# Exploring a nanobody interface with a plasmid stabilization protein

Our target is a bacterial protein from a plasmid stabilization system, and the sequence we work with may represent just one domain of it. The site is mostly helical, with a short stretch of strand alongside, and it mixes hydrophobic side chains with charged ones.

Here is the target: MRRVRVRKIARTEISAAFDWYLERSPAAARQFLDAVDEVITAIEDSPLRHPIIRGRLRRVLVRRFPYAVYYKVYSSTISVIGVIHGHRHPDTWLERAQ

And here is our starting binder, a nanobody: EVQLVESGGGLVQPGGSLRLSCAASGFIIILRYMSWVRQAPGKGLEWIGRIVGEKLIYYNPSLKSLVTISRDNSKNTLYLQMNSLRAEDTATYYCAREKKGSDGSGLYNIDYWGQGTTVTVSS

Computed backbone of the complex, before any changes:
């Protein structure tokens, strides 16, 4: 089973989203973290199920939130490299595809 | 399998400092609410504080001057720094993970406890 590593830029994005929801609804902020955790679990269980969208990059939508988790699969690790709002410009994640 | 393994306990002199570690496996700690809790011999559980997300930390007001909670998310590890220790700080110190969906009301919302690490403060 591959180890999941959440890269710094993705951790920053998770924190920013969490803070935004927290200012509006503590319950939504908690639900956001739970929903991202569900995606991480799903990726860990079946890392190659989701198609490549560009280069080595794959994506899973976060249930009930307008975010997606972006990741790459390596031999021993799964690298989570983004947690990005769906309305952000594609350039936000395209440079990470390589 | 979820595991929480505390370390760094031991004997320390009054006025001393100690850093406890909690290595987490089986989950990603940045996505969960994490707490430190202690229990002095013959006493009840005392909540020390909680860390949420990357930076948001809540402390028991009576312990705030004594402790600092941090984590290293790249190592999936939680820390408790304790300073100016006194004999009354002698306790078993536990790392704990809060249940999903809880409102974060301290001790009653914990789904996993570590085994604890013992700190003894004496001359």
């Amino acid at each position: 089973m591959r180890r999941v590593r959440v890269r710094k830029i993705a951790r920053t994005e998770i924190s920013a989203a969490f803070d935004w929801y927290l200012e509006r609804s503590p319950a939504a902020a908690r639900q956001f973290l739970d929903a991202v955790d569900e995606v991480i679990t799903a990726i860990e269980d079946s890392p190659l199920r989701h198609p490549i969208i560009r280069g080595r990059l794959r994506r899973v939508l976060v249930r009930r939130f307008p975010y997606a988790v972006y990741y790459k699969v390596y031999s021993s690790t799964i690298s989570v490299i983004g947690v990005i709002h769906g309305h952000r410009h594609p350039d936000t994640w395209l440079e990470r595809a390589q | 399998e979820v595991q929480l393994v505390e370390s760094g306990g031991g004997l320390v002199q009054p006025g001393g400092s100690l850093r406890l570690s909690c290595a987490a496996s089986g989950f990603i700690i940045i996505l969960r609410y994490m707490s430190w809790v202690r229990q002095a011999p013959g006493k009840g559980l005392e909540w020390i504080g909680r860390i949420v997300g990357e930076k948001l930390i809540y402390y028991n007001p009576s312990l705030k001057s004594l402790v600092t909670i941090s984590r290293d998310n790249s190592k999936n590890t939680l820390y408790l720094q304790m300073n100016s220790l006194r004999a009354e700080d002698t306790a078993t110190y536990y790392c704990a993970r809060e249940k999903k969906g809880s409102d974060g009301s301290g001790l009653y919302n914990i789904d996993y406890w570590g085994q604890g690490t013992t700190v003894t403060v004496s001359s």

The structures are all computer models, so please take every effect on binding as a prediction, with no measurement behind it. Residues are numbered sequentially along each chain, without an antibody numbering scheme.

Let's get oriented among the binder's three loops. In CDR1, Ile28 rests on target Val4 and Val6, while Ile30, Leu31 and Tyr33 lie against the helices. In CDR2, Val52 meets target Phe18. CDR3 makes polar contacts with target Arg30, Asp34 and Asp37. At each step we compare one mutation with the parent sequence, meaning the best design so far.

## 1. Glu54Leu

We begin in CDR2 with Glu54Leu, which is expected to reduce affinity sharply. The glutamate only grazes target Arg11, Thr12 and Ser15, yet with leucine the binder can no longer be placed reliably. Perhaps a negative charge suits the neighborhood of that arginine, though such light contacts don't explain so large a loss. We keep Glu54.

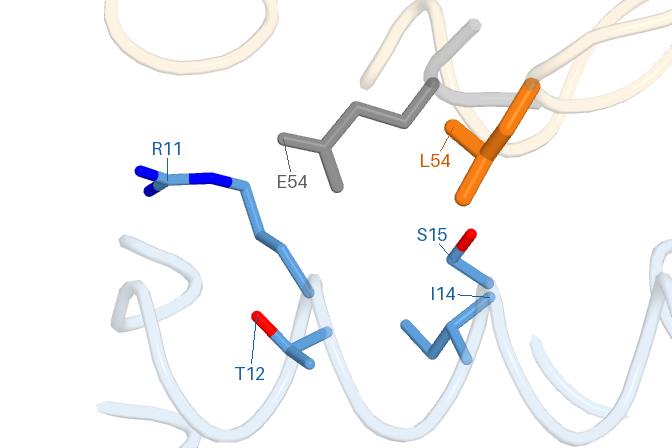
Glu54Leu near target Arg11, Thr12, Ile14 and Ser15, with the old side chain in gray, the new one in orange and target residues in blue. Only one of the repeated predictions is pictured each time, with dashes for its possible hydrogen bonds; the discussion ignores those that don't recur across predictions.

## 2. Leu31Val

Over in CDR1, Leu31Val is expected to leave affinity about the same. Leucine sits against target Ile14, Val36 and Asp37, and the shorter valine reaches them too, so a smaller aliphatic group seems adequate.

Elsewhere, binder Arg32 gains a salt bridge to target Asp37 and binder Leu56 meets target Leu22, while binder Arg50 approaches the like charge of target Arg30. With no net benefit, Leu31 stays.

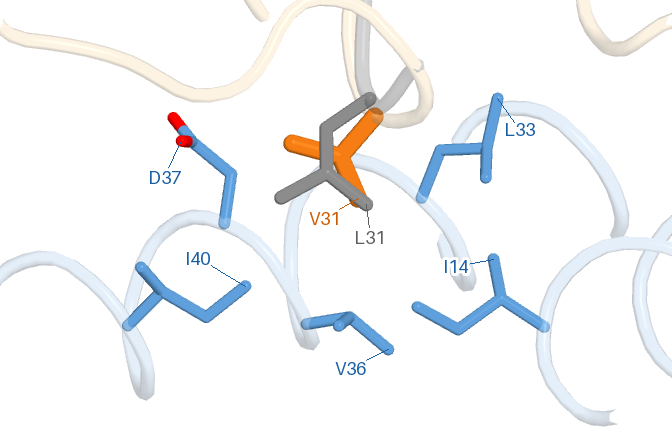
Leu31Val among target Ile14, Leu33, Val36, Asp37 and Ile40.

## 3. Leu31His

At the same position, Leu31His is expected to reduce affinity severely. Leucine's contacts with target Ile14, Val36 and Asp37 give way to a model with no dependable binding arrangement. Histidine's ring nitrogens need hydrogen-bond partners, and a plausible reading is that this largely hydrophobic patch serves them poorly. The parent sequence stands.

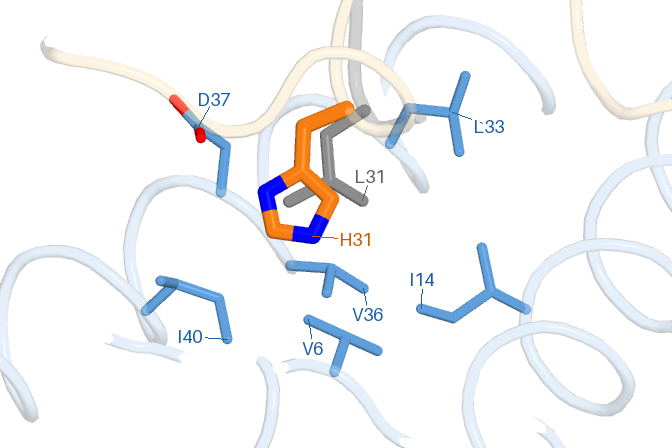
Leu31His laid onto the parent's pose, with target Val6, Ile14, Leu33, Val36, Asp37 and Ile40.

## 4. Ile30Phe

One residue back in CDR1, we try Ile30Phe, and it is expected to enhance affinity. Isoleucine leans on target Arg11, whereas phenylalanine keeps that contact and extends to target Ile14. An arginine offers a good deal of surface for a ring to lie against, and reaching the isoleucine probably buries more hydrophobic area.

The gain comes even though binder Arg50 moves close to target Arg30. Phe30 joins the parent sequence.

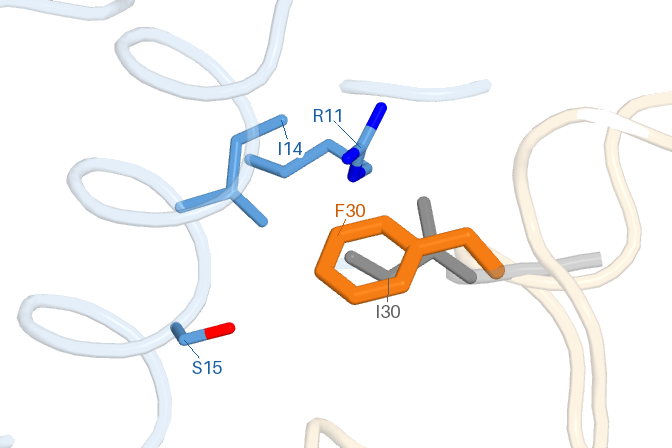
Ile30Phe beside target Arg11, Ile14 and Ser15.

## 5. Phe30Asn

What about Phe30Asn? This mutation is expected to reduce affinity greatly. Phenylalanine lies across target Arg11 and Ile14, but with asparagine no convincing complex emerges. A short, polar amide presumably cannot replace that nonpolar surface, and it costs more to take out of water. We stay with Phe30.

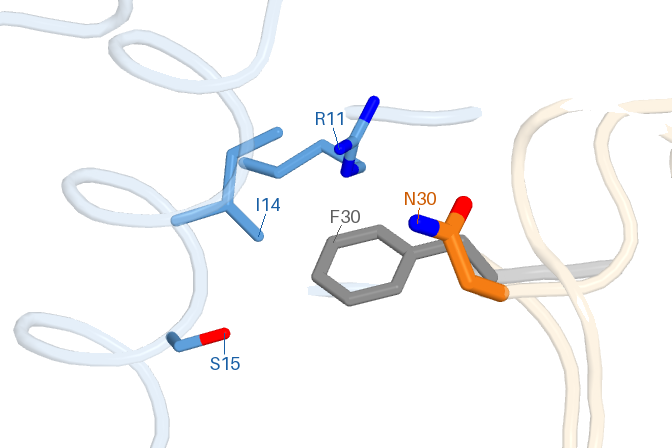
Phe30Asn superimposed on the parent's pose, beside target Arg11, Ile14 and Ser15.

## 6. Phe30Trp

With Phe30Trp, affinity is expected to hold roughly steady. Tryptophan retains phenylalanine's contacts with target Arg11 and Ile14 and adds target Val6, while binder Glu54 forms a salt bridge to target Arg11. There is evidently room for a larger ring, but notice that the extra contacts bring no clear advantage. The parent sequence keeps phenylalanine.

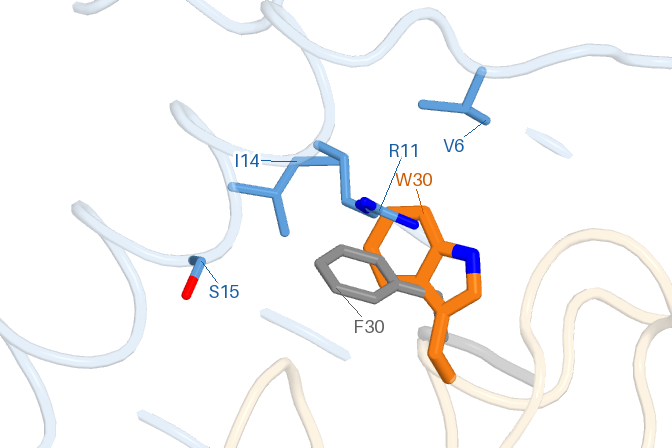
Phe30Trp with target Val6, Arg11, Ile14 and Ser15.

## 7. Leu31Trp

Next door, Leu31Trp is expected to reduce affinity. Like leucine, tryptophan touches target Ile14, Val36 and Asp37. It also reaches target Val6, Leu33 and Ile40 and makes a hydrogen bond to Asp37.

Those contacts alone would suggest a gain, so we can only infer a cost, perhaps strain from fitting in the bulky ring. Taken with valine and histidine, the result suggests that a modest aliphatic group fits best, and that polarity may hurt more than bulk. Leu31 remains.

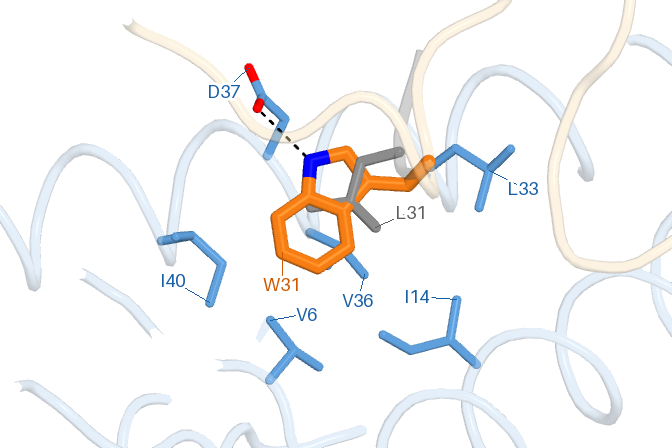
Leu31Trp surrounded by target Val6, Ile14, Leu33, Val36, Asp37 and Ile40.

## 8. Lys99Trp

Now to CDR3, where Lys99Trp is expected to reduce affinity by a wide margin. Lysine makes a backbone hydrogen bond to target Arg30, and tryptophan has no lasting contact with the target.

Look at the neighbors, too. Binder Glu98 loses its salt bridge to target Arg30, and binder Lys100 comes away from target Asp34. The large ring may rearrange the loop, and separating binder Arg50 from target Arg30 does not make up for it. We retain Lys99.

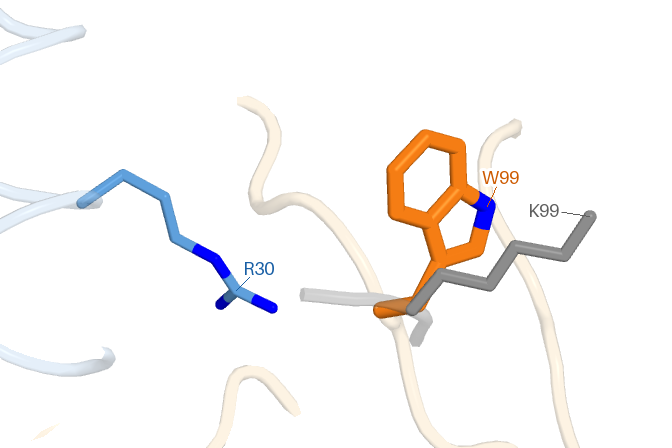
Lys99Trp next to target Arg30.

## 9. Gly53Ser

Back in CDR2, Gly53Ser is expected to enhance affinity. Glycine only brushes target Phe18, while serine settles against it. Binder Tyr33 also regains the contact with that ring that it had in the starting design. A small side chain may fill a gap here, and replacing glycine may steady the loop as well. We carry Ser53 forward alongside Phe30.

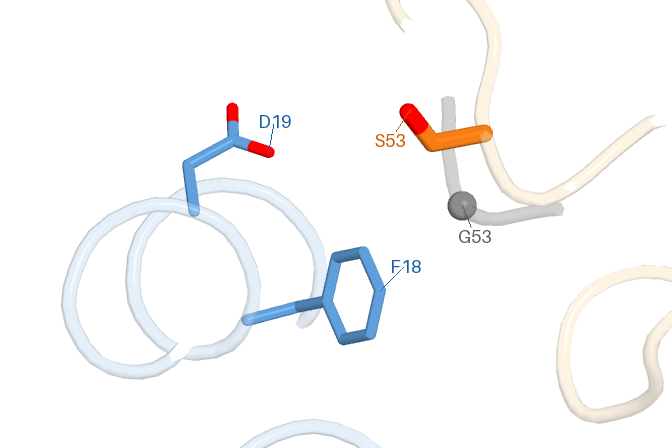
Gly53Ser near target Phe18 and Asp19.

## 10. Leu107Ile

Leu107Ile, in CDR3, is expected to make little difference to affinity. Neither side chain engages the target consistently, so exchanging these similar hydrophobic residues probably leaves the interface much as it is. The parent sequence is unchanged.

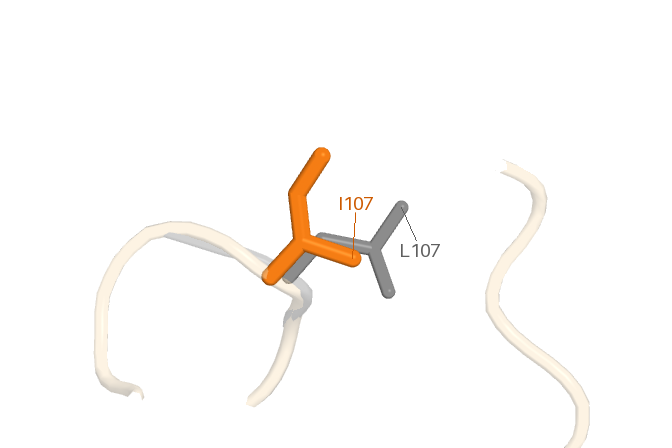
Leu107Ile, with no target residue close enough to be drawn.

## 11. Ile29Phe

Returning to CDR1, we find that Ile29Phe is expected to enhance affinity. Neither residue maintains a contact with the target, but the binder shifts its position. Binder Ile28 now rests on target Val4 and Val6, as it did at the outset, and binder Phe30 reaches target Val6. In exchange, binder Leu31 leaves target Ile14 and Val36, and binder Tyr33 leaves target Phe18.

The effect appears indirect, perhaps a reshaping of CDR1 that seats it better on the strand, though the contacts don't establish why the trade pays. Phe29 enters the parent sequence.

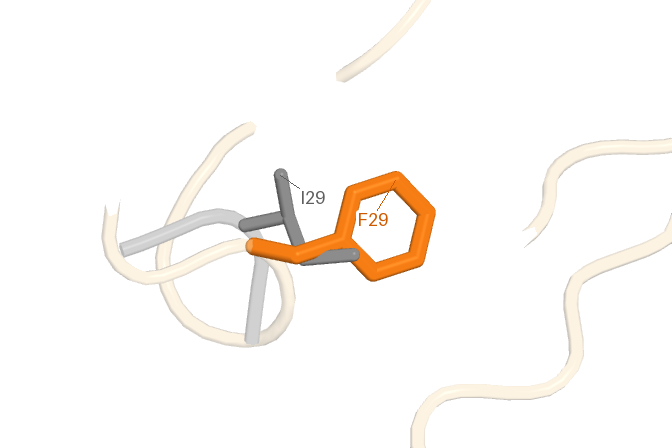
Ile29Phe, with no target residue near enough to appear.

## 12. Tyr33Arg

Further along CDR1, Tyr33Arg is expected to reduce affinity. Tyrosine lies against target Arg30 and hydrogen-bonds to target Asp34. Arginine still touches that arginine and makes a salt bridge with the aspartate, but it also puts positive charge beside positive charge. With binder Arg50 already near target Arg30, the repulsion plausibly outweighs the new bridge. We keep Tyr33.

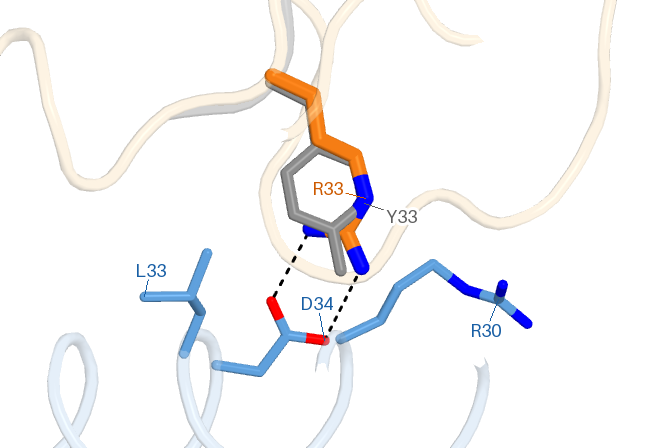
Tyr33Arg with target Arg30, Leu33 and Asp34.

## 13. Ile110Leu

For Ile110Leu in CDR3, no appreciable change in affinity is expected. This position has no persistent target contact with either side chain. Binder Lys100 does stop resting against target Asp37, apparently at little cost. Ile110 stays in the parent sequence.

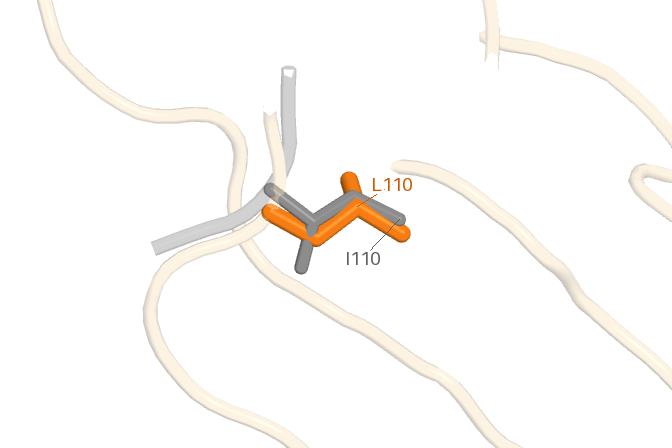
Ile110Leu, with no target residue within drawing distance.

## 14. Lys100Gln

Also in CDR3, Lys100Gln is expected to leave affinity essentially level. In the current parent, lysine lies along target Asp37 and hydrogen-bonds to target Thr41. Glutamine preserves those interactions and adds hydrogen bonding to Asp37, including its backbone. A neutral polar side chain thus seems able to stand in for the charged one, but it offers no gain, and we retain Lys100.

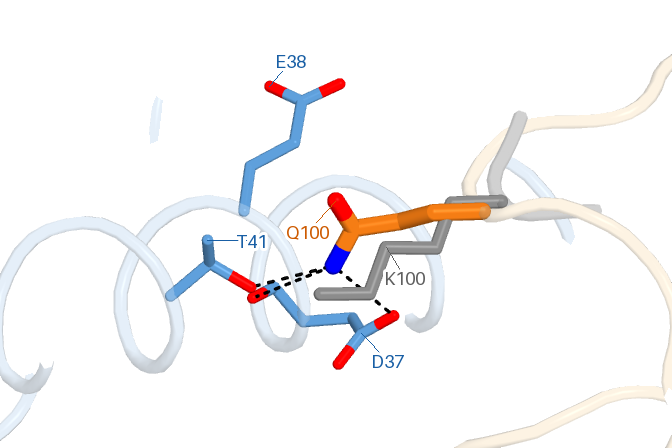
Lys100Gln beside target Asp37, Glu38 and Thr41.

## 15. Tyr58Phe

In CDR2, Tyr58Phe is expected to reduce affinity. Tyrosine hydrogen-bonds to target Arg30, while phenylalanine makes no sustained contact. The side chains differ only by a hydroxyl, which points to that hydrogen bond as the likely contribution. Tyr58 is kept.

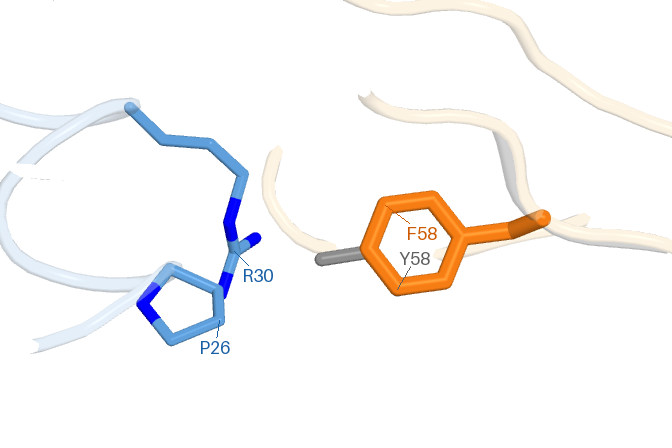
Tyr58Phe near target Pro26 and Arg30.

## 16. Phe30Leu

In CDR1 again, Phe30Leu is expected to give about the same affinity as the parent sequence. Leucine gives up phenylalanine's contact with target Val6 but holds on to target Arg11 and Ile14. Meanwhile, binder Leu31 picks up target Ile40, and binder Arg50 moves away from target Arg30.

An aromatic ring therefore seems optional, at least in this background. Phenylalanine, tryptophan and leucine are all hydrophobic and all reach target Ile14, which the original isoleucine does not. Phe30 stays.

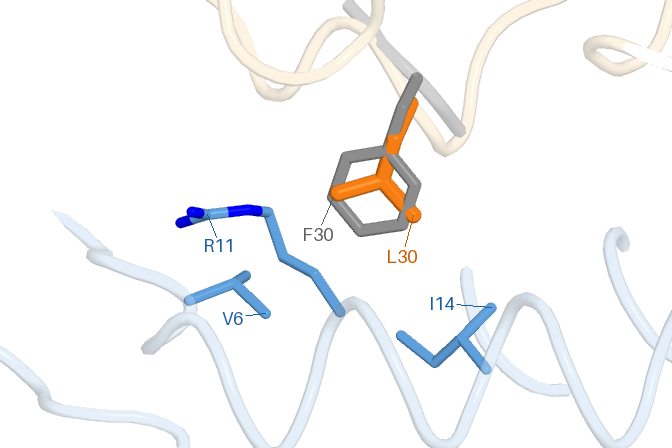
Phe30Leu with target Val6, Arg11 and Ile14.

## What this target wants from a binder

The best design overall carries Ile29Phe/Ile30Phe/Gly53Ser. Together these mutations are expected to enhance affinity greatly over the start, and the interface is modeled with confidence.

Here is its sequence: EVQLVESGGGLVQPGGSLRLSCAASGFIFFLRYMSWVRQAPGKGLEWIGRIVSEKLIYYNPSLKSLVTISRDNSKNTLYLQMNSLRAEDTATYYCAREKKGSDGSGLYNIDYWGQGTTVTVSS

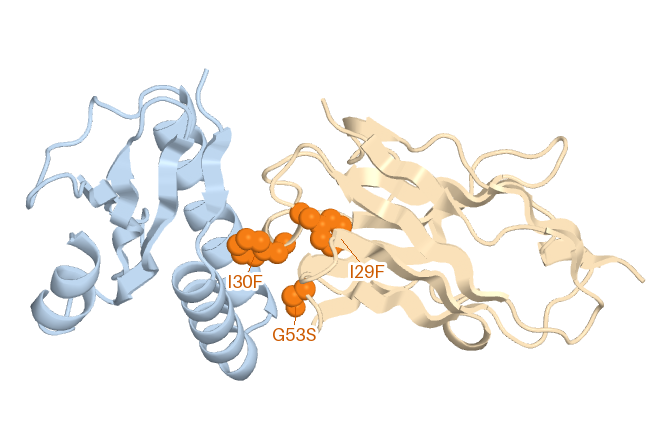
The whole final complex, with the target in pale blue, the binder in pale orange and the Ile29Phe/Ile30Phe/Gly53Ser side chains as orange spheres.

So what do the predictions favor? In CDR1, they favor hydrophobic coverage, with Ile28 on target Val4 and Val6 and a nonpolar residue at binder position 30 that spans target Arg11 and Ile14. Phenylalanine is preferred to isoleucine at binder position 29, apparently for its effect on the pose. Binder position 31, explored only before that shift, does best with leucine or valine.

In CDR2, binder Val52, Ser53 and Leu56 gather around target Phe18, with serine favored over glycine. Binder Lys55 forms a salt bridge to target Asp19, and the framework's Asn73 makes a backbone hydrogen bond to target Arg11, although no step tests either.

Around target Arg30 and Asp34, the predictions favor neutral hydrogen-bonding side chains, namely the tyrosines at binder positions 33 and 58. Near target Asp37 and Thr41, either lysine or glutamine serves at binder position 100.

As for what to avoid in the binder, the predictions argue against a small polar residue at 30, histidine or tryptophan at 31, positive charge at 33 and removal of the hydroxyl at 58. They also disfavor leucine at 54 and tryptophan at 99, so a residue that makes only glancing or backbone contact may still be costly to replace.